# Shaping a nanobody against a Bradyrhizobium oxidoreductase

An exposed strand edge beside a helix poses a double chemical problem: backbone groups need hydrogen-bond partners, while neighbouring nonpolar side chains need covering. This site belongs to an SDR family oxidoreductase from Bradyrhizobium, possibly represented by just one domain. Every structure and binding outcome here comes from computation rather than experiment.

Target: AGSRSALEALVRLAAVELAKDGITVNAVSPGLIVKDKPSESRLSPEQIAATEALIPMRRRGRPEEVAEIIAFLASPKASYVTGQVWHVNGGLT

Starting nanobody: QVQLVESGGGLVQPGGSLRLSCAASGSGLSFEVSGWYRQAPGEQRESVASMTSSGKINYADSVKGRFTISRDNAKNTVALQMNSLKPEDTAVYYCHAVLLRDGIIARYWGQGTQVTVSS

The two are predicted to dock like this:
């Protein structure tokens, strides 16, 4: 709660301060994301299944699913979105 | 505080060339995307050219083959070489950059530089 609240407060305060300059400030908070590199994966099939059972969508996210949200928030198409922390987590939180 | 400063705009005849440059103050920041947008009076701001940190480049169809985006990482600058300019290229050109750090996404704009293509 403390670290998440601090991030949300930081993002909102920065966004409010910088909005007059045309600057948007947001963050993406990813949930449990599949890691494709062997050096980063240490989970057994049983651990993967247990992890995915915790997620309402019953699967981990893919890196490209997070990347698409980052790309949108980085684009001028998100011109009125500022001060937001977007959780991309399959409903986990 | 990051500021983007454009230079190189001006008045040029059709068929001419201009080179725009954009420098980011507050050096030491690595932008995930940088590029150029333009806006003519009464029109929406449109993308002209962009480059990612990995070097992937995109151009608007209307400028392909005439404009070239480039980057100097040592000087933290991005440039737009504009050749074979046409009256329809007349617009205010804006430098655009995205900082992505620790999950935080900040989009920055320069103040704009006028490009006018007229005889």
């Amino acid at each position: 709660a403390g670290s998440r609240s601090a991030l949300e407060a930081l993002v909102r305060l920065a966004a409010v301060e910088l909005a007059k300059d045309g600057i948007t400030v947001n963050a993406v908070s990813p949930g449990l994301i599949v890691k494709d590199k062997p050096s980063e994966s240490r989970l057994s099939p049983e651990q993967i299944a247990a992890t995915e059972a915790l997620i309402p969508m019953r699967r981990r996210g893919r890196p490209e699913e997070v990347a698409e949200i980052i790309a949108f928030l980085a684009s001028p198409k998100a011109s009125y979105v500022t001060g937001q922390v977007w959780h991309v987590n399959g409903g986990l939180t | 505080q990051v500021q983007l400063v454009e230079s190189g705009g001006g008045l040029v005849q059709p068929g001419g060339s201009l080179r725009l440059s954009c420098a980011a103050s507050g050096s030491g920041l690595s932008f995930e995307v940088s590029g150029w947008y333009r806006q003519a009076p009464g029109e929406q701001r449109e993308s002209v050219a962009s480059m990612t940190s990995s070097g992937k480049i995109n151009y608007a169809d209307s400028v392909k083959g005439r404009f070239t985006i480039s980057r100097d990482n040592a000087k933290n600058t991005v440039a737009l070489q504009m050749n074979s300019l046409k009256p329809e290229d007349t617009a205010v050109y804006y430098c655009h950059a995205v900082l992505l750090r620790d999950g935080i996404i900040a989009r920055y704009w320069g103040q704009g530089t006028q490009v006018t293509v007229s005889s």

Numbering is sequential along each chain, rather than by an antibody scheme. Initially, the binder's CDR3 residues Gly103, Ile105 and Arg107 pair their backbones with target Val28, Asn26 and Thr24, respectively. Every substitution is in the binder, and each mutant is compared with the working design, the best so far.

## V98Y and I105R

Which way does predicted binding move with V98Y and I105R?

Result: Sharply downward, with no reliable pose. In CDR3, Val98 touches target Ala74, and Ile105 covers target Ile70, Leu73 and Ala74. Bulk or charge plausibly suits this greasy patch poorly, though neither substitution is isolated.

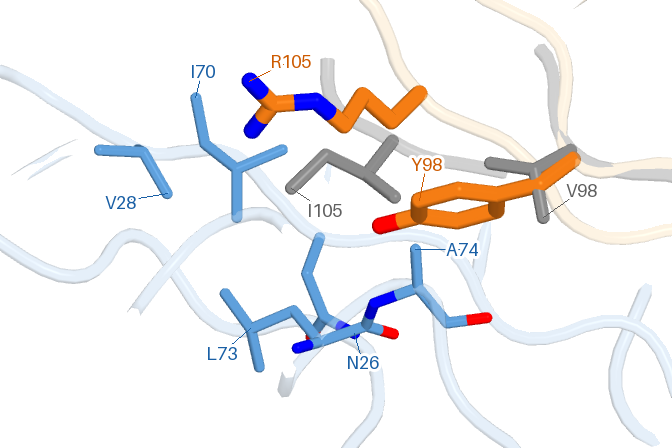
V98Y and I105R overlaid on the earlier pose near target Ile70, Leu73 and Ala74, with old side chains gray, new ones orange and target residues blue. The close-ups each come from a single predicted structure, whose polar contacts are dashed; the text counts only contacts that most of the models share.

## V98M and A106Q

How do V98M and A106Q change predicted affinity?

Result: They lower it greatly, and no dependable pose emerges. The binder's Ala106 only grazes target Thr24 and Val25. Both substitutions lengthen side chains, so either could cause crowding.

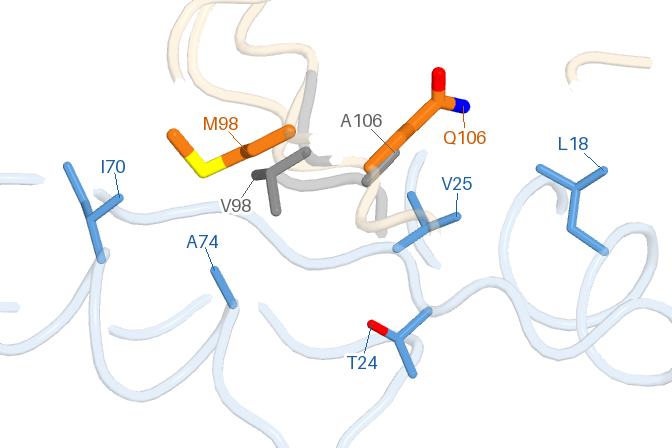
V98M and A106Q with target Thr24, Val25 and Ala74.

## I105T

Can I105T be ordered without expecting weaker binding?

Result: No, predicted binding drops steeply and the pose becomes uncertain. Threonine keeps isoleucine's branching but is smaller and polar, probably a poor cover for target Ile70, Leu73 and Ala74.

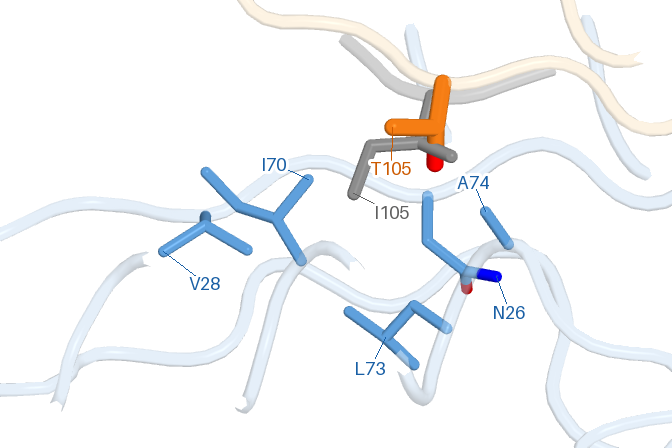
I105T with target Asn26, Ile70, Leu73 and Ala74.

## E32I and G103F

Is predicted binding lost with E32I and G103F?

Result: No, it is gained, and this becomes the working design. Phe103 keeps the backbone bond to target Val28 and adds contact with target Pro30 and Ile70, nonpolar partners suited to a ring. CDR1 position 32 has no steady contact before or after, but its contribution cannot be separated.

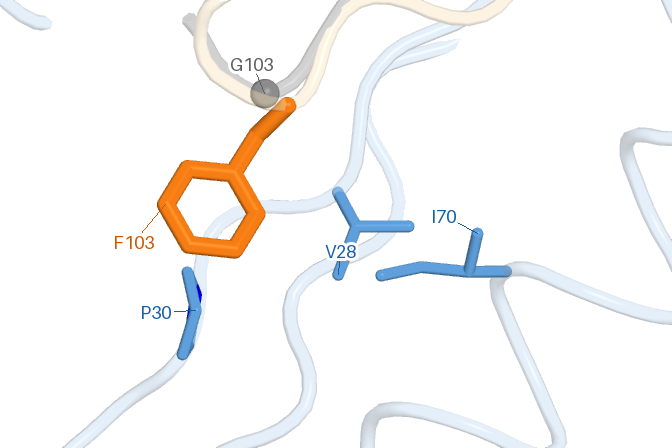
G103F with target Val28, Pro30 and Ile70.

## R107A

How should R107A rank against the working design in predicted binding?

Result: Below it. Alanine keeps the backbone bond to target Thr24 but loses arginine's additional hydrogen bonds to target Thr24 and Ser75. The binder's His96 trades contact with target Pro76 for a bond to the target's Ala74 backbone, apparently insufficient compensation.

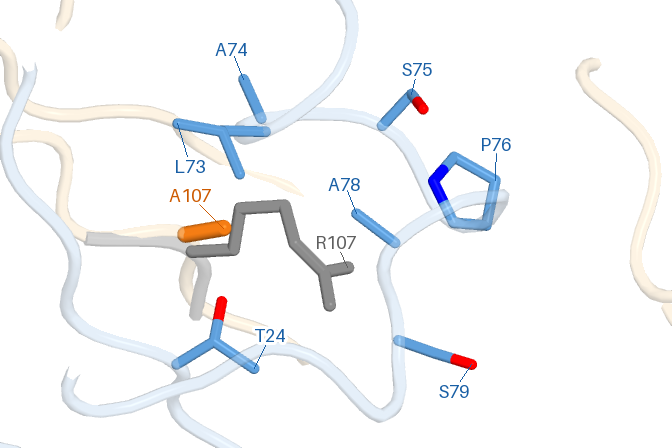
R107A with target Thr24, Ala74 and Ser75.

## R107S

In which direction does R107S shift modelled binding?

Result: Far downward, leaving no trustworthy pose. Serine probably cannot reach arginine's partners on the target, but that does not explain why it fares worse than alanine.

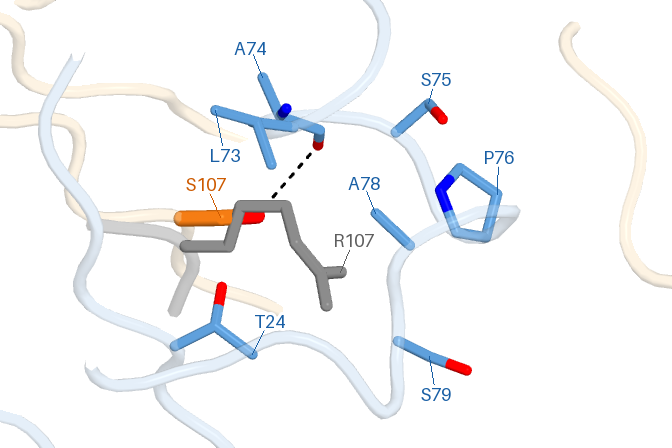
R107S with target Thr24, Ala74 and Ser75.

## V98G

What does V98G do to predicted affinity?

Result: It raises it, and the substitution is kept. Glycine hardly reaches target Ala74, but the binder's Ile32 now meets target Ile70 and Ala74, and its His96 meets target Ser75. Removing a side chain seems to let the neighbours settle against the helix.

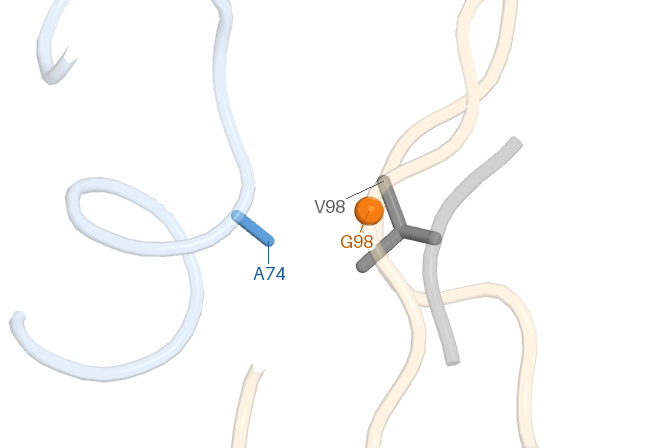
V98G with target Ala74.

## F103Y and I105F

Could F103Y and I105F be ordered with predicted binding intact?

Result: No, it likely falls a long way. Phe105 retains the backbone bond to target Asn26 and the helix contacts, but Tyr103 loses the bond to target Val28 and merely brushes target Ala27. Either the added hydroxyl or the bulk at 105 might disturb the strand pairing.

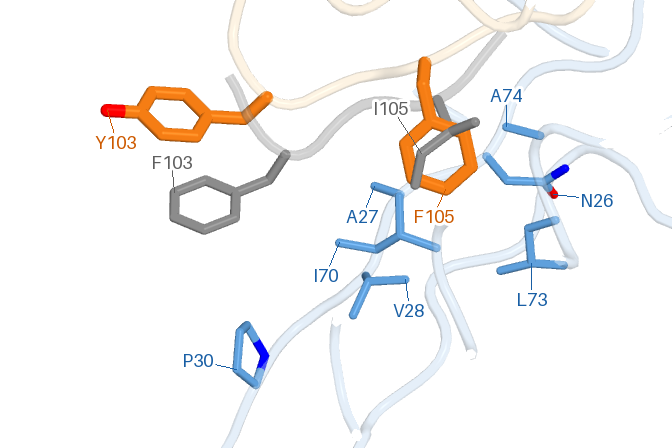
F103Y and I105F with target Asn26, Val28 and Ile70.

## T52Y and R107A

Do T52Y and R107A cost predicted binding?

Result: No, it improves, and both are carried forward. In CDR2, Tyr52 reaches target Ala71, where threonine had no steady contact. Ala107 keeps only its backbone bond to target Thr24, and the binder's Ile105 loses touch with target Ala27 and Val28. R107A alone hurt earlier, suggesting that tyrosine supplies the gain, although the background has since changed.

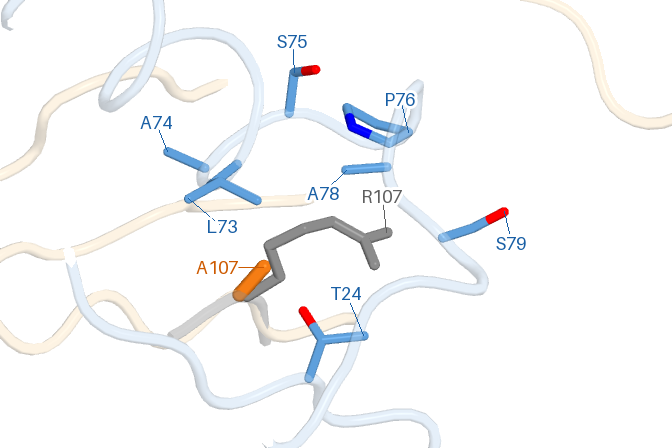
R107A with target Thr24, Ser75 and Pro76.

## A107E

Where does A107E rank in modelled binding?

Result: Far below the working design. The binder adopts a different pose, with Glu107 bonding to target Ser5, Ser29 and Val28 instead of Thr24. New hydrogen bonds need not help when the original strand pairing is given up.

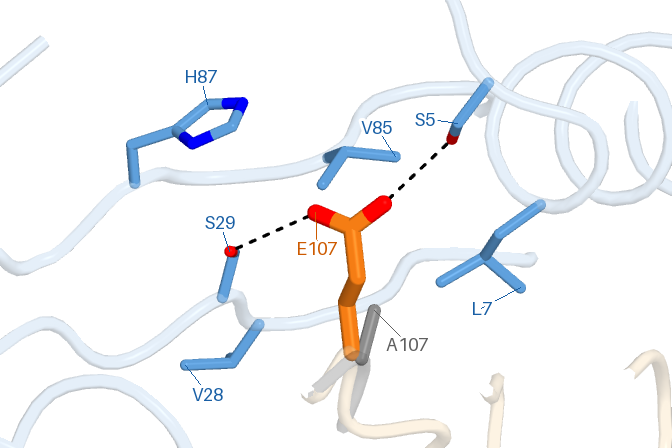
A107E, with the old binder overlaid on the new pose, near target Ser5, Val28 and Ser29.

## G98V

Does G98V move predicted binding up, down or neither?

Result: Steeply down. Valine regains contact with target Ala74, and a few contacts appear elsewhere, but the binder's Ile32 loses target Ile70 and Ala74, and its Val33 loses Ala74 too. This supports the inference that a side chain at 98 holds CDR1 off the helix.

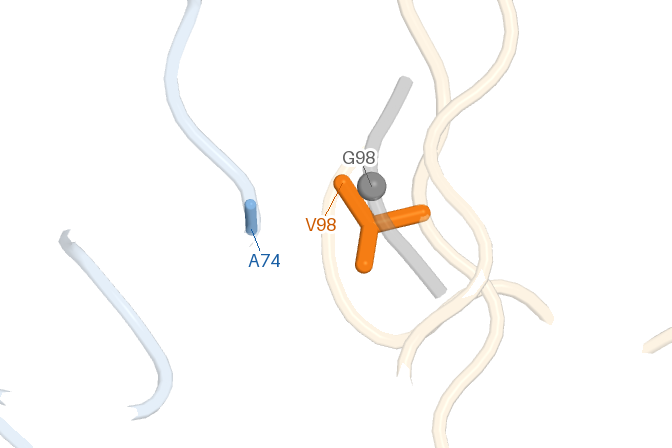
G98V with target Ala74.

## A107K

How does A107K affect expected affinity?

Result: It probably lowers it. Lysine keeps the backbone bond to target Thr24 and touches target Ser75 and Pro76, without recreating arginine's side-chain bonds. The binder's His96 loses target Ser75 while its Gln1 gains target Ile23; these exchanges do not clearly explain the decline.

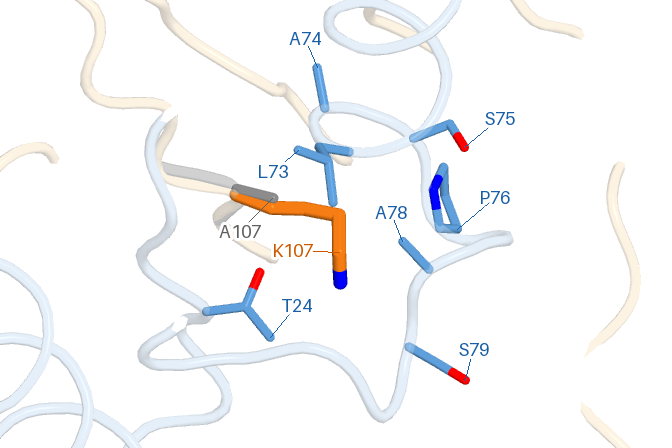
A107K with target Thr24, Ser75 and Pro76.

## G98M

Can G98M be ordered without concern for predicted binding?

Result: No, a large drop is expected, with no credible pose. Even flexible methionine appears too large for the space beside target Ala74.

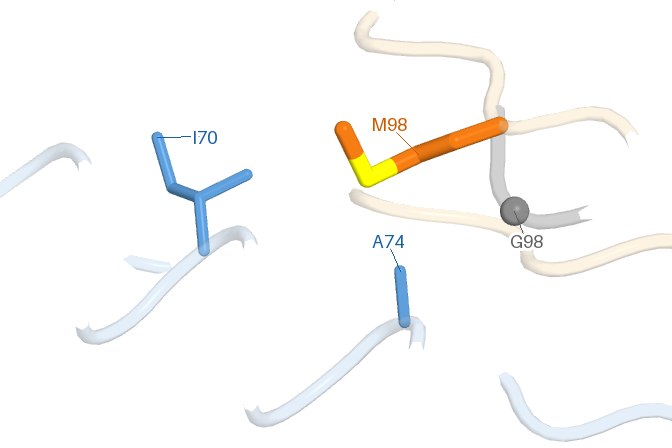
G98M with target Ile70 and Ala74.

## L100M

Is modelled binding lost with L100M?

Result: No, it strengthens, and Met100 joins the working design. Both side chains at this CDR3 position rest on target Ile70, but the binder's Phe103 now regains contact with it too. Unbranched methionine may share that surface more easily.

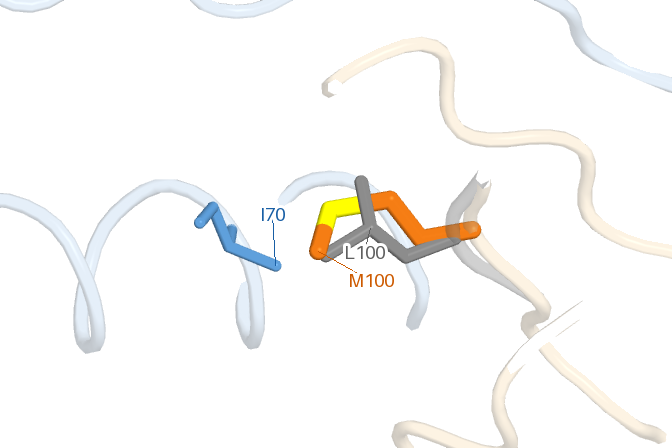
L100M with target Ile70.

## V33P

How should V33P be ranked for predicted binding?

Result: About level, so the working design stays. Proline gives up valine's contact with target Ala74, and the binder's Ile32 and Tyr52 lose target Ile70 and Ala71, respectively. Meanwhile its Ser34 meets target Ser75 and its Ser53 hydrogen-bonds to target Glu68, apparently balancing the losses.

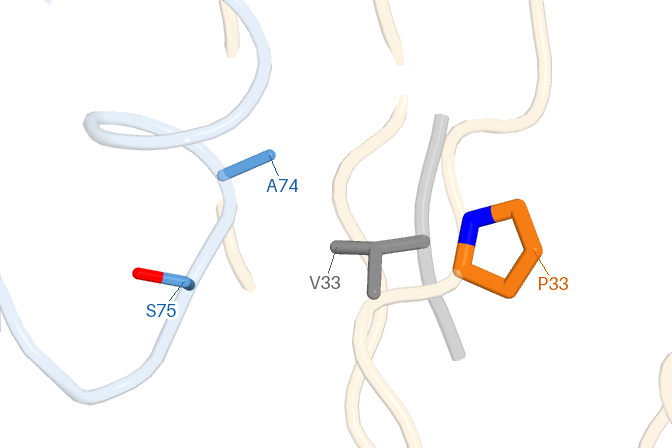
V33P with target Ala74 and Ser75.

## F103D

Which way does F103D take predicted binding?

Result: Far downward, with no convincing pose. Aspartate replaces the ring covering target Pro30 and Ile70 with a short, charged group, which is probably costly to bury there.

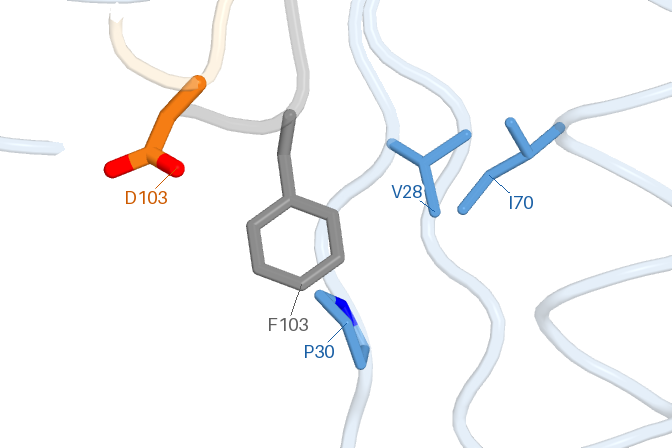
F103D overlaid on the earlier pose near target Val28, Pro30 and Ile70.

## G98L and A107S

How do G98L and A107S alter computed affinity?

Result: They lower it greatly, and the pose is unresolved. Leucine adds bulk beside target Ala74, while serine adds a hydroxyl near target Thr24. Both resemble earlier unfavourable substitutions, so neither can take sole blame.

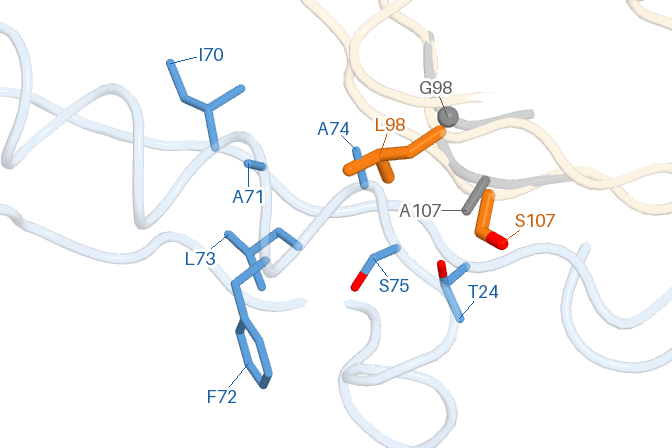
G98L and A107S overlaid on the earlier pose near target Thr24, Ile70 and Ala74.

## I104N and I105P

Can I104N and I105P be ordered with binding expected to hold?

Result: No, predicted binding falls heavily, without a reliable pose. Asparagine replaces the nonpolar contact between the binder's Ile104 and target Leu7. Proline lacks the backbone NH that strand pairing with target Asn26 would normally use. Either could be responsible.

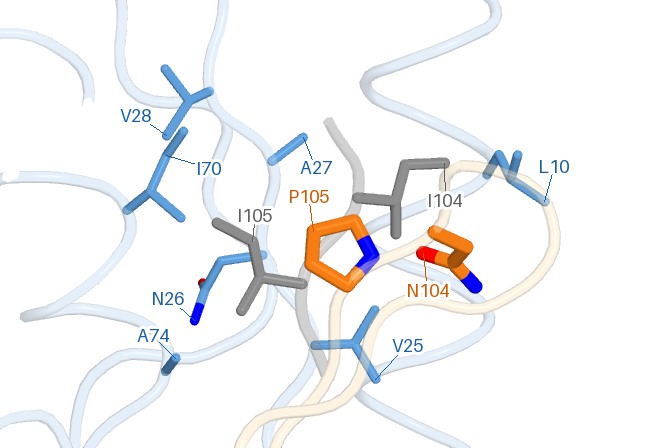
I104N and I105P overlaid on the earlier pose near target Asn26, Ile70 and Ala74.

## What this target wants

The best design carries E32I, T52Y, V98G, L100M, G103F and R107A. Its modelled interface is confident, and its predicted binding far exceeds that of the start.

Final nanobody: QVQLVESGGGLVQPGGSLRLSCAASGSGLSFIVSGWYRQAPGEQRESVASMYSSGKINYADSVKGRFTISRDNAKNTVALQMNSLKPEDTAVYYCHAGLMRDFIIAAYWGQGTQVTVSS

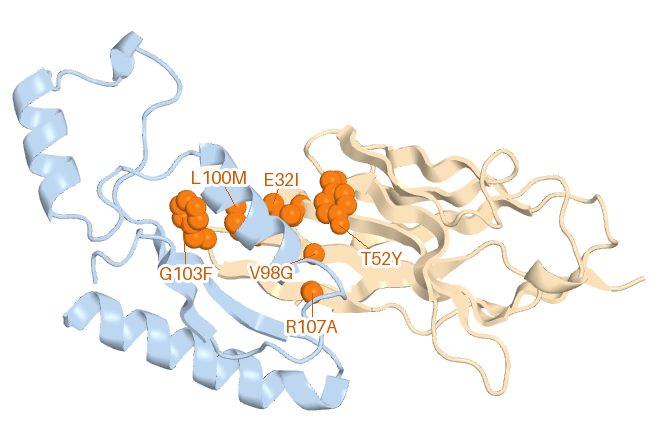
The final complex, target pale blue and binder pale orange, with side chains that differ from the start as orange spheres.

The predictions favor a CDR3 whose positions 103, 105 and 107 pair with the backbone of target Val28, Asn26 and Thr24. Around that strand they favor nonpolar cover: Phe103 on target Pro30 and Ile70, Ile105 on target Ile70, Leu73 and Ala74, and Met100 on target Ile70. The binder's Ile104 remains against target Leu7.

Glycine is preferred at binder position 98, apparently letting Ile32 reach the target helix, while Tyr52 extends the interface to target Ala71. Position 33 tolerates valine or proline. At 107, arginine beats alanine in the only direct comparison, yet alanine serves alongside Tyr52 and outranks lysine and glutamate.

The predictions argue against bulk at 98, aspartate at 103, polar replacements at 105, serine at 107, and changes that disrupt the strand pairing.